# Mutating a nanobody against a Thalassospira DUF4031 protein

An isoleucine near the end of a target helix is the landmark of this site, touched by both CDR1 and CDR3 of the starting nanobody. The target is a DUF4031 domain-containing protein from Thalassospira, possibly just one domain of it. Nothing here has been made or assayed: all structures and binding effects are computed.

Target sequence: MAIYVDHMRVSKSGRHFNHLLGTSLSELHEFAARLGFKRSWFHARAKYPHYDITDAQRERAISQGAIPVSSRDLIAIARKASE

Starting nanobody: QVQLQESGGGLVQAGGSLRLSCAVSGSGFTIYRLDWYRQAPGKQRELVASLNSDGGTLYADSVKGRFTITRDNAKNTVYLQMNSLKPEDTAVYYCHALVRDRSDSYSYYSYWGQGTQVTVSS

Structure prediction before any mutation:
């Protein structure tokens, strides 16, 4: 299991969410369920499926084993996992 | 700069034990979390054990009861005690440090060791 999260510091809509992504969707959903993240936060139709989570939820995810990475690195990880 | 150096890997018979060490060196850092990951050929890298700064631990289900992560704060070294080893534990084991920025508590840096091979023969 390897779970990654970025940190979106800029929002154009006056709010922002961070992207929680895993190299396996089943492991991502198990991780999210353990943290009480709702399945409705999951963007299944995105180019790289992920959960949108707040800064507070990001810190909880990191405390439970998620690796913080840049958004650039998150995309690279997601691209490699989808191949 | 944070530097990680693993040691203690090798060849061991199934049922045997090994202890991995990871020396953490450098300056100007606060370690938030220390982890062991492993990667077997043809598989994705997976978390094995994690130790946060408050002493909390997390283990992969496949190693619970067999592996123990500990830390010597005076030596800035993290250990992985691996007991009851199985052939499926064969992998390169990586030390990982998550360091929190001193000036921004939301910024983290990942540092990885070069890895140490563990081979468990049947």
């Amino acid at each position: 299991m390897a779970i990654y999260v970025d940190h979106m510091r800029v929002s154009k809509s006056g709010r922002h969410f961070n992207h929680l992504l895993g190299t396996s969707l089943s492991e991502l959903h198990e991780f999210a369920a353990r943290l009480g993240f709702k399945r409705s936060w999951f963007h299944a139709r995105a180019k790289y499926p992920h959960y949108d989570i707040t800064d507070a939820q990001r810190e909880r995810a990191i405390s439970q084993g998620a690796i913080p990475v840049s958004s650039r690195d998150l995309i690279a990880i997601a691209r490699k996992a989808s191949e | 700069q944070v530097q990680l150096q693993e040691s203690g890997g090798g060849l061991v018979q199934a049922g045997g034990s090994l202890r991995l060490s990871c020396a953490v060196s450098g300056s100007g850092f606060t370690i938030y979390r220390l982890d062991w990951y492993r990667q077997a050929p043809g598989k994705q890298r997976e978390l094995v054990a994690s130790l946060n700064s408050d002493g909390g631990t997390l283990y992969a289900d496949s190693v619970k009861g067999r592996f123990t992560i500990t830390r010597d704060n005076a030596k800035n070294t993290v250990y992985l005690q691996m007991n009851s080893l199985k052939p499926e534990d064969t992998a390169v084991y990586y030390c990982h440090a998550l360091v929190r920025d001193r000036s921004d508590s939301y910024s983290y840096y990942s540092y990885w060791g070069q890895g140490t091979q563990v081979t468990v023969s049947s």

Numbering is sequential along each chain rather than by an antibody scheme. Each candidate mutates the baseline, the best nanobody so far.

## 1. Tyr106Phe and Ser110Lys

In CDR3, Tyr106 rests against target His7 and Glu59 and hydrogen-bonds through its backbone to Arg58. Ser110 grazes target Ile67 and Pro68. This candidate's predicted binding is far weaker than the baseline's. No reliable pose emerges, and the lost hydroxyl cannot be separated from the added lysine as the cause.

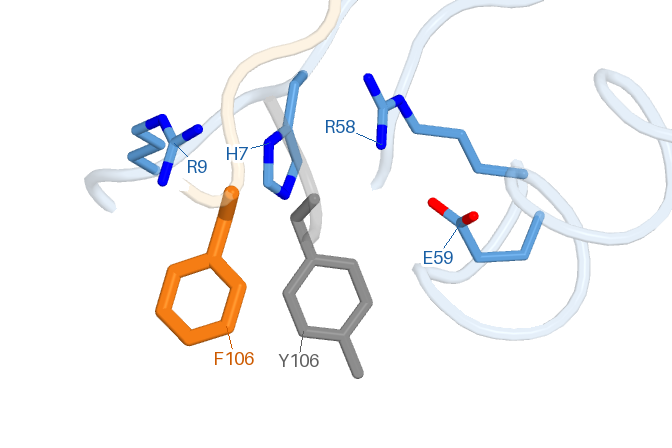
Tyr106Phe overlaid on the earlier pose near target His7, Arg58 and Glu59, with the old side chain gray, the new one orange and the target blue. These views use one predicted model apiece and draw its polar contacts as dashes; the discussion ignores those that don't recur across predictions.

## 2. Tyr32Met and Ser53Arg

Tyr32 in CDR1 leans on target Ile62, while Ser53 in CDR2 has no lasting contact. The pair is predicted to make a much poorer binder, with no dependable placement. Methionine may cover Ile62 less well than a ring, or the arginine may fit badly.

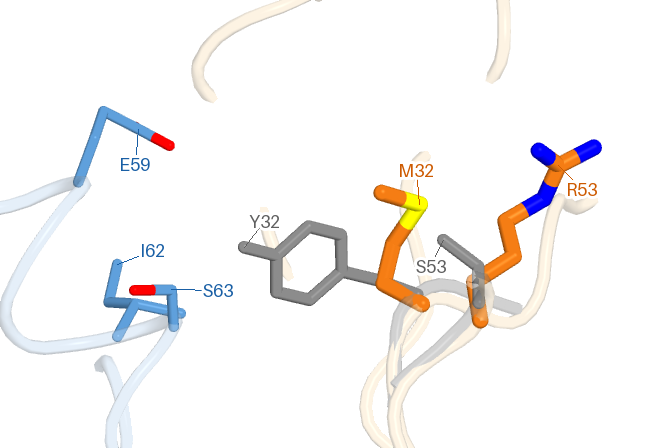
Tyr32Met and Ser53Arg, with target Glu59, Ile62 and Ser63.

## 3. Tyr108Glu

Tyr108 in CDR3 hydrogen-bonds to target Glu59 and lies against Glu59, Ile62 and Pro68. The modelled grip is far looser than before, and the pose is uncertain. Glutamate probably fails twice, removing the ring from a nonpolar patch and bringing negative charge near Glu59.

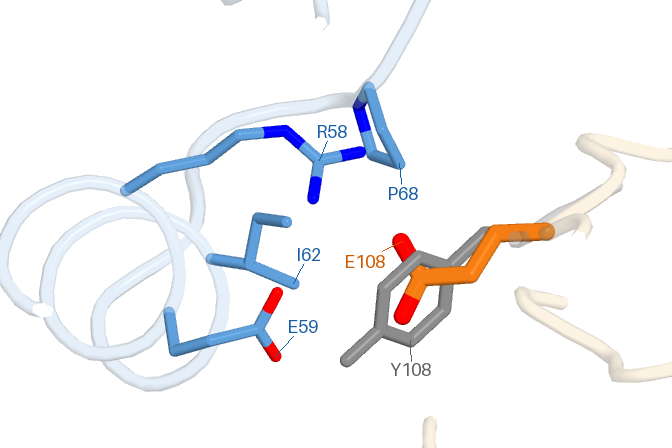
Tyr108Glu overlaid on the earlier pose, with target Glu59, Ile62 and Pro68.

## 4. Ser105Arg and Ser107Gln

In CDR3, Ser105 brushes target Glu59 and Ser107 hydrogen-bonds to target Arg9. Predicted binding strength grows, and this candidate becomes the baseline. Arg105 still only brushes Glu59, and Gln107 holds no steady contact, so these contacts do not explain the gain. Positive charge near Glu59 may help, but neither mutation is tried alone.

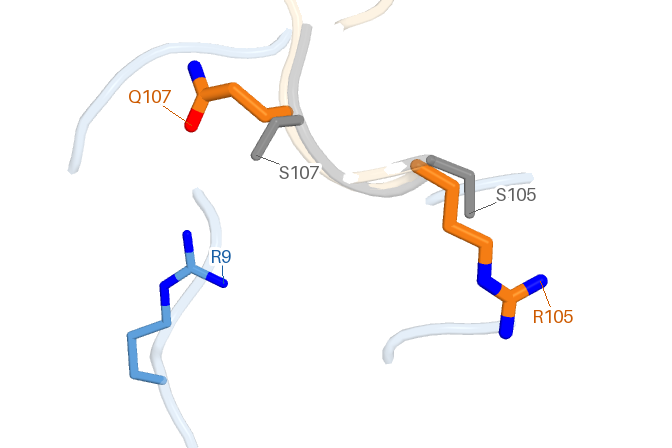
Ser107Gln and Ser105Arg, with target Arg9.

## 5. Leu98Phe and Tyr106Asp

Leu98 in CDR3 sits against target Pro68, and Tyr106 now touches target Asp55 as well as its earlier partners. Against the baseline, the prediction is much weaker binding, without a trustworthy pose. Aspartate may be repelled by Asp55 and Glu59, or phenylalanine may crowd Pro68.

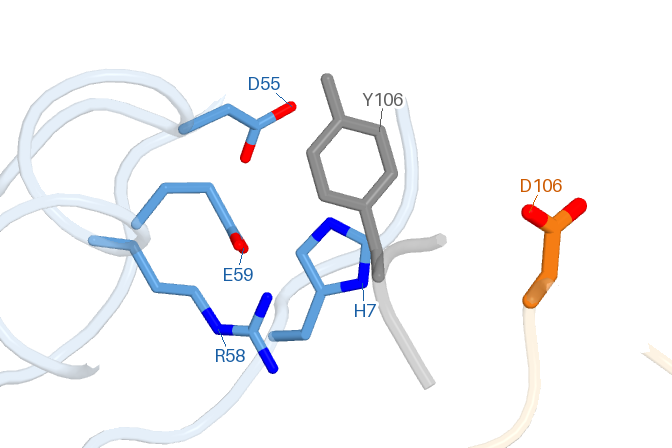
Tyr106Asp overlaid on the earlier pose, with target His7, Asp55 and Glu59.

## 6. Ser110Asn

Ser110 makes only glancing contact with target Ile67 and Pro68. This candidate's computed binding is stronger than the baseline's, so the mutation is kept. Asn110 hydrogen-bonds to the backbone of Pro68. Proline's backbone can only accept such a bond, so the longer amide side chain probably brings a donor within reach of its carbonyl.

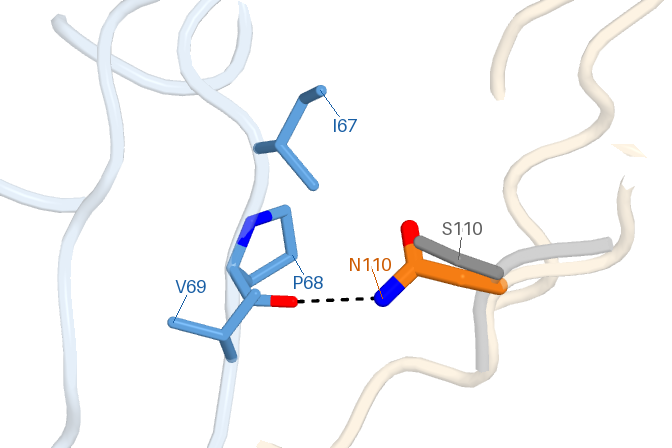
Ser110Asn, with target Ile67, Pro68 and Val69.

## 7. Tyr32Ser

Tyr32 still lies against target Ile62. The mutation is predicted to leave a poorer binder. Ser32 has no lasting contact, suggesting that this position needs enough nonpolar bulk to reach the isoleucine.

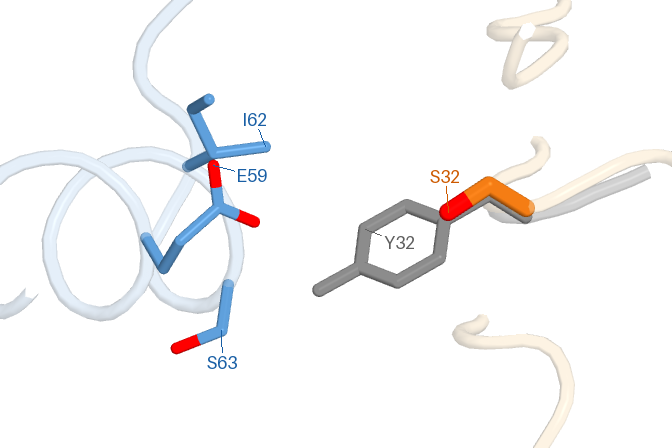
Tyr32Ser, with target Glu59, Ile62 and Ser63.

## 8. Asp101Ser and Tyr106Ala

Asp101 in CDR3 has no steady partner, whereas Tyr106 touches target His7, Asp55 and Glu59 and bonds to Arg58. The predicted grip is about as tight as before, and the baseline stays. Ser101 is also unengaged, and Ala106 keeps only the backbone bond to Arg58. The ring may be dispensable, unless the serine offsets its loss.

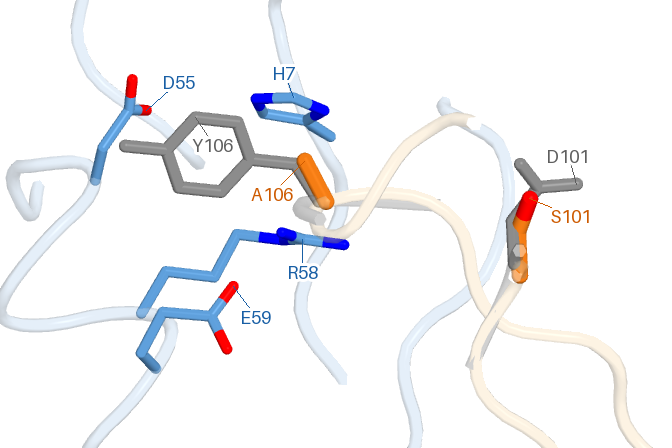
Tyr106Ala and Asp101Ser, with target His7, Asp55, Arg58 and Glu59.

## 9. Tyr106Ala

This candidate changes only Tyr106, whose ring meets target His7, Asp55 and Glu59. Computed binding strength persists at roughly the same level, and the baseline is unchanged. Ala106 again retains the backbone bond to target Arg58. The ring's contacts apparently add little, and Asp101Ser was not needed to compensate.

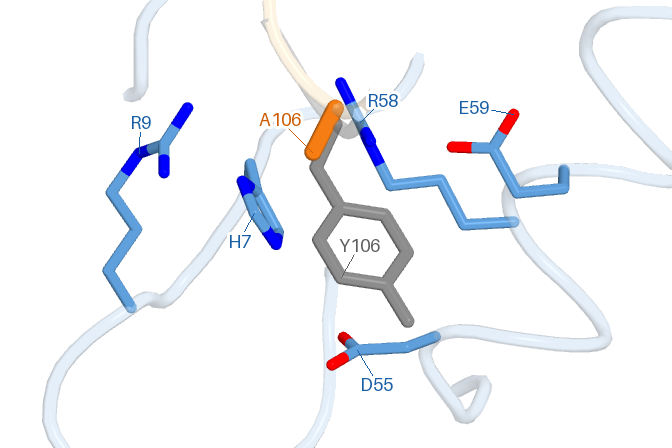
Tyr106Ala, with target His7, Asp55, Arg58 and Glu59.

## 10. Leu58Trp and Tyr106Val

The nanobody's Leu58, in CDR2, rests on target Gln64, and Tyr106 has its usual contacts around target Arg58. Relative to the baseline, predicted binding is far weaker. Trp58 meets target Met1 instead, while Val106 keeps His7 and the Arg58 bond. Elsewhere, the nanobody's Arg33 loses its hydrogen bond to the target's Gly65 backbone. The bulky tryptophan may shift the interface, though the branched valine could also contribute.

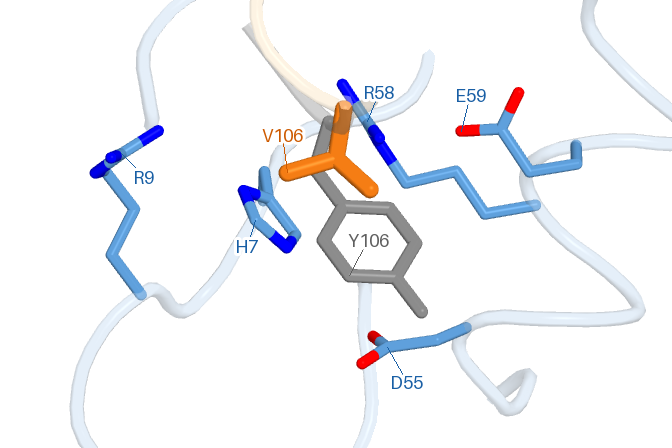
Tyr106Val, with target His7, Asp55, Arg58 and Glu59.

## 11. Tyr32Ser and Leu98Lys

Tyr32 and Leu98 cover target Ile62 and Pro68, respectively. Modelled binding is much weaker than the baseline's, and no credible pose is found. Tyr32Ser alone costs less, so lysine probably adds harm by placing a charge against the nonpolar proline ring.

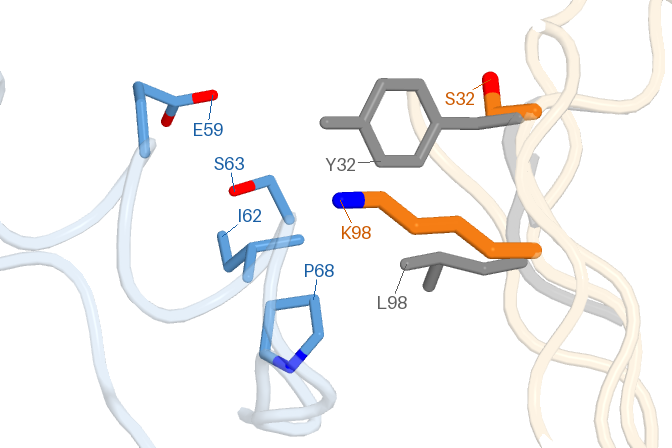
Leu98Lys and Tyr32Ser overlaid on the earlier pose, with target Ile62 and Pro68.

## 12. Asn52Met

Asn52 in CDR2 just reaches target Ser63. The mutation is predicted to leave binding essentially unchanged and is not carried forward. Met52 settles against target Ser63 and Gln64, but these polar residues probably offer a nonpolar side chain little reward.

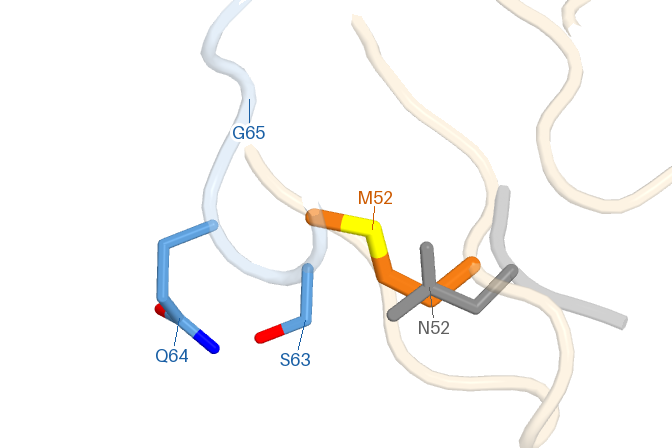
Asn52Met, with target Ser63, Gln64 and Gly65.

## 13. Asn110Asp

Asn110 hydrogen-bonds to the backbone of target Pro68. The computed grip is far looser than before, with no reliable pose. Aspartate has nearly the same shape but lacks the donor, and would likely face the carbonyl oxygen with a negative charge.

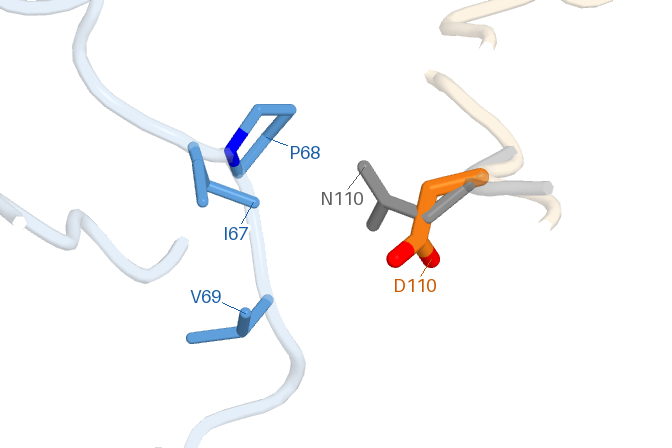
Asn110Asp, with target Ile67, Pro68 and Val69.

## 14. Arg33Asp and Tyr106Arg

Arg33 in CDR1 lies against target Gly65 and hydrogen-bonds to the backbone of Ile62, Gly65 and Ala66. Tyr106 touches target His7, Asp55, Arg58 and Glu59. Predicted binding strength shrinks sharply, and the placement is unresolved. Aspartate cannot replace arginine as a donor to carbonyls at the helix end, a plausible cause, although Arg106 may also be unsuitable.

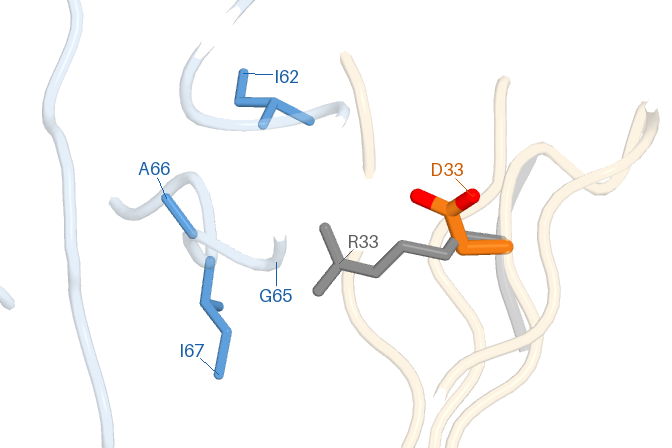
Arg33Asp overlaid on the earlier pose, with target Ile62, Gly65 and Ala66.

## 15. Asp104Asn and Tyr106Gly

Asp104 in CDR3 forms a salt bridge with target Arg9, close to Tyr106 and its bond to target Arg58. Compared with the baseline, expected binding is weaker. Asn104 has no steady partner, while Gly106 keeps only the backbone bond. Since alanine is tolerated at 106, the lost salt bridge is a likely cause, but glycine could also loosen the loop.

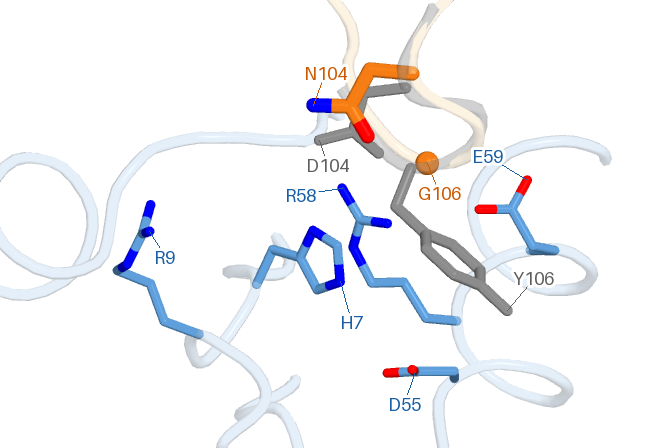
Tyr106Gly and Asp104Asn, with target His7, Arg9, Arg58 and Glu59.

## 16. Arg33Met and Tyr108Lys

Arg33 bonds to the target backbone at Ile62, Gly65 and Ala66, and Tyr108 spans target Glu59, Ile62 and Pro68. This candidate's predicted binding is far below the baseline's, without a dependable pose. Methionine cannot supply arginine's hydrogen bonds, and lysine, although opposite in charge to Glu59, lacks the ring. Either loss could be responsible.

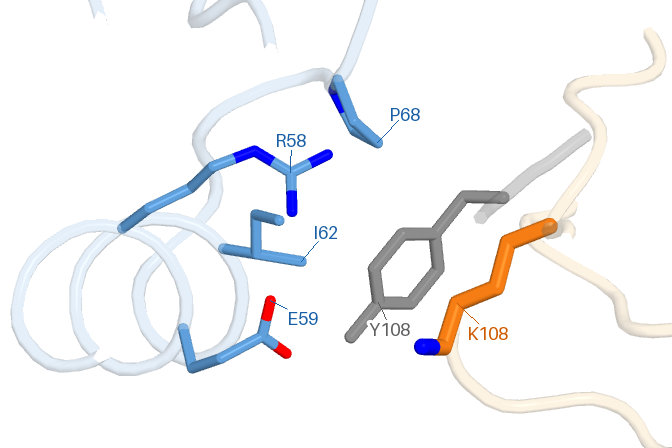
Tyr108Lys overlaid on the earlier pose, with target Glu59, Ile62 and Pro68.

## What this target wants

The best design is candidate 6, carrying Ser105Arg, Ser107Gln and Ser110Asn. It is predicted to bind far better than the starting nanobody, with moderate confidence in the modelled interface.

Final nanobody: QVQLQESGGGLVQAGGSLRLSCAVSGSGFTIYRLDWYRQAPGKQRELVASLNSDGGTLYADSVKGRFTITRDNAKNTVYLQMNSLKPEDTAVYYCHALVRDRSDRYQYYNYWGQGTQVTVSS

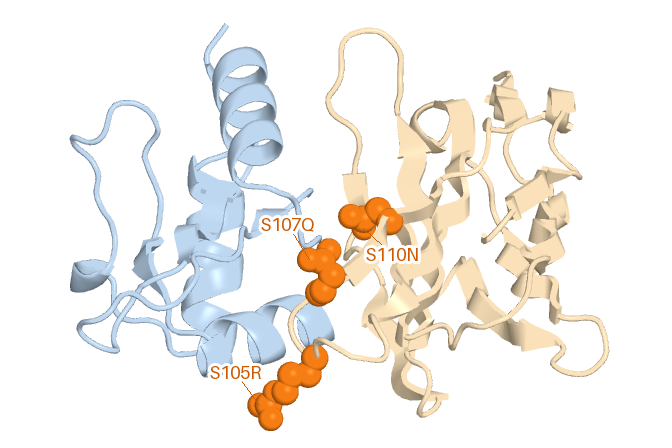
The final complex, with the target pale blue, the nanobody pale orange and the mutated side chains as orange spheres.

The predictions favor nonpolar cover for target Ile62 and Pro68, supplied by Tyr32, Tyr108 and probably Leu98. They also favor donors facing the target backbone: Asn110 at Pro68 and, on less direct evidence, Arg33 at the helix end. Asp104 pairs with target Arg9 and Arg100 with target Glu59, though neither is tested alone. Arg105 and Gln107 are favored as a pair.

The framework contributes untested contacts: Tyr37 and Trp112 against target Ile67, Gln44 against Thr23, and Glu46 and the Leu47 backbone against Met1. Position 106 bonds to target Arg58 through its backbone, and alanine serves about as well as tyrosine.

The predictions argue against acidic residues at 108 or 110 and a small polar residue at 32. More tentatively, they disfavor replacing Arg33, neutralizing Asp104, putting lysine at 98 or enlarging Leu58.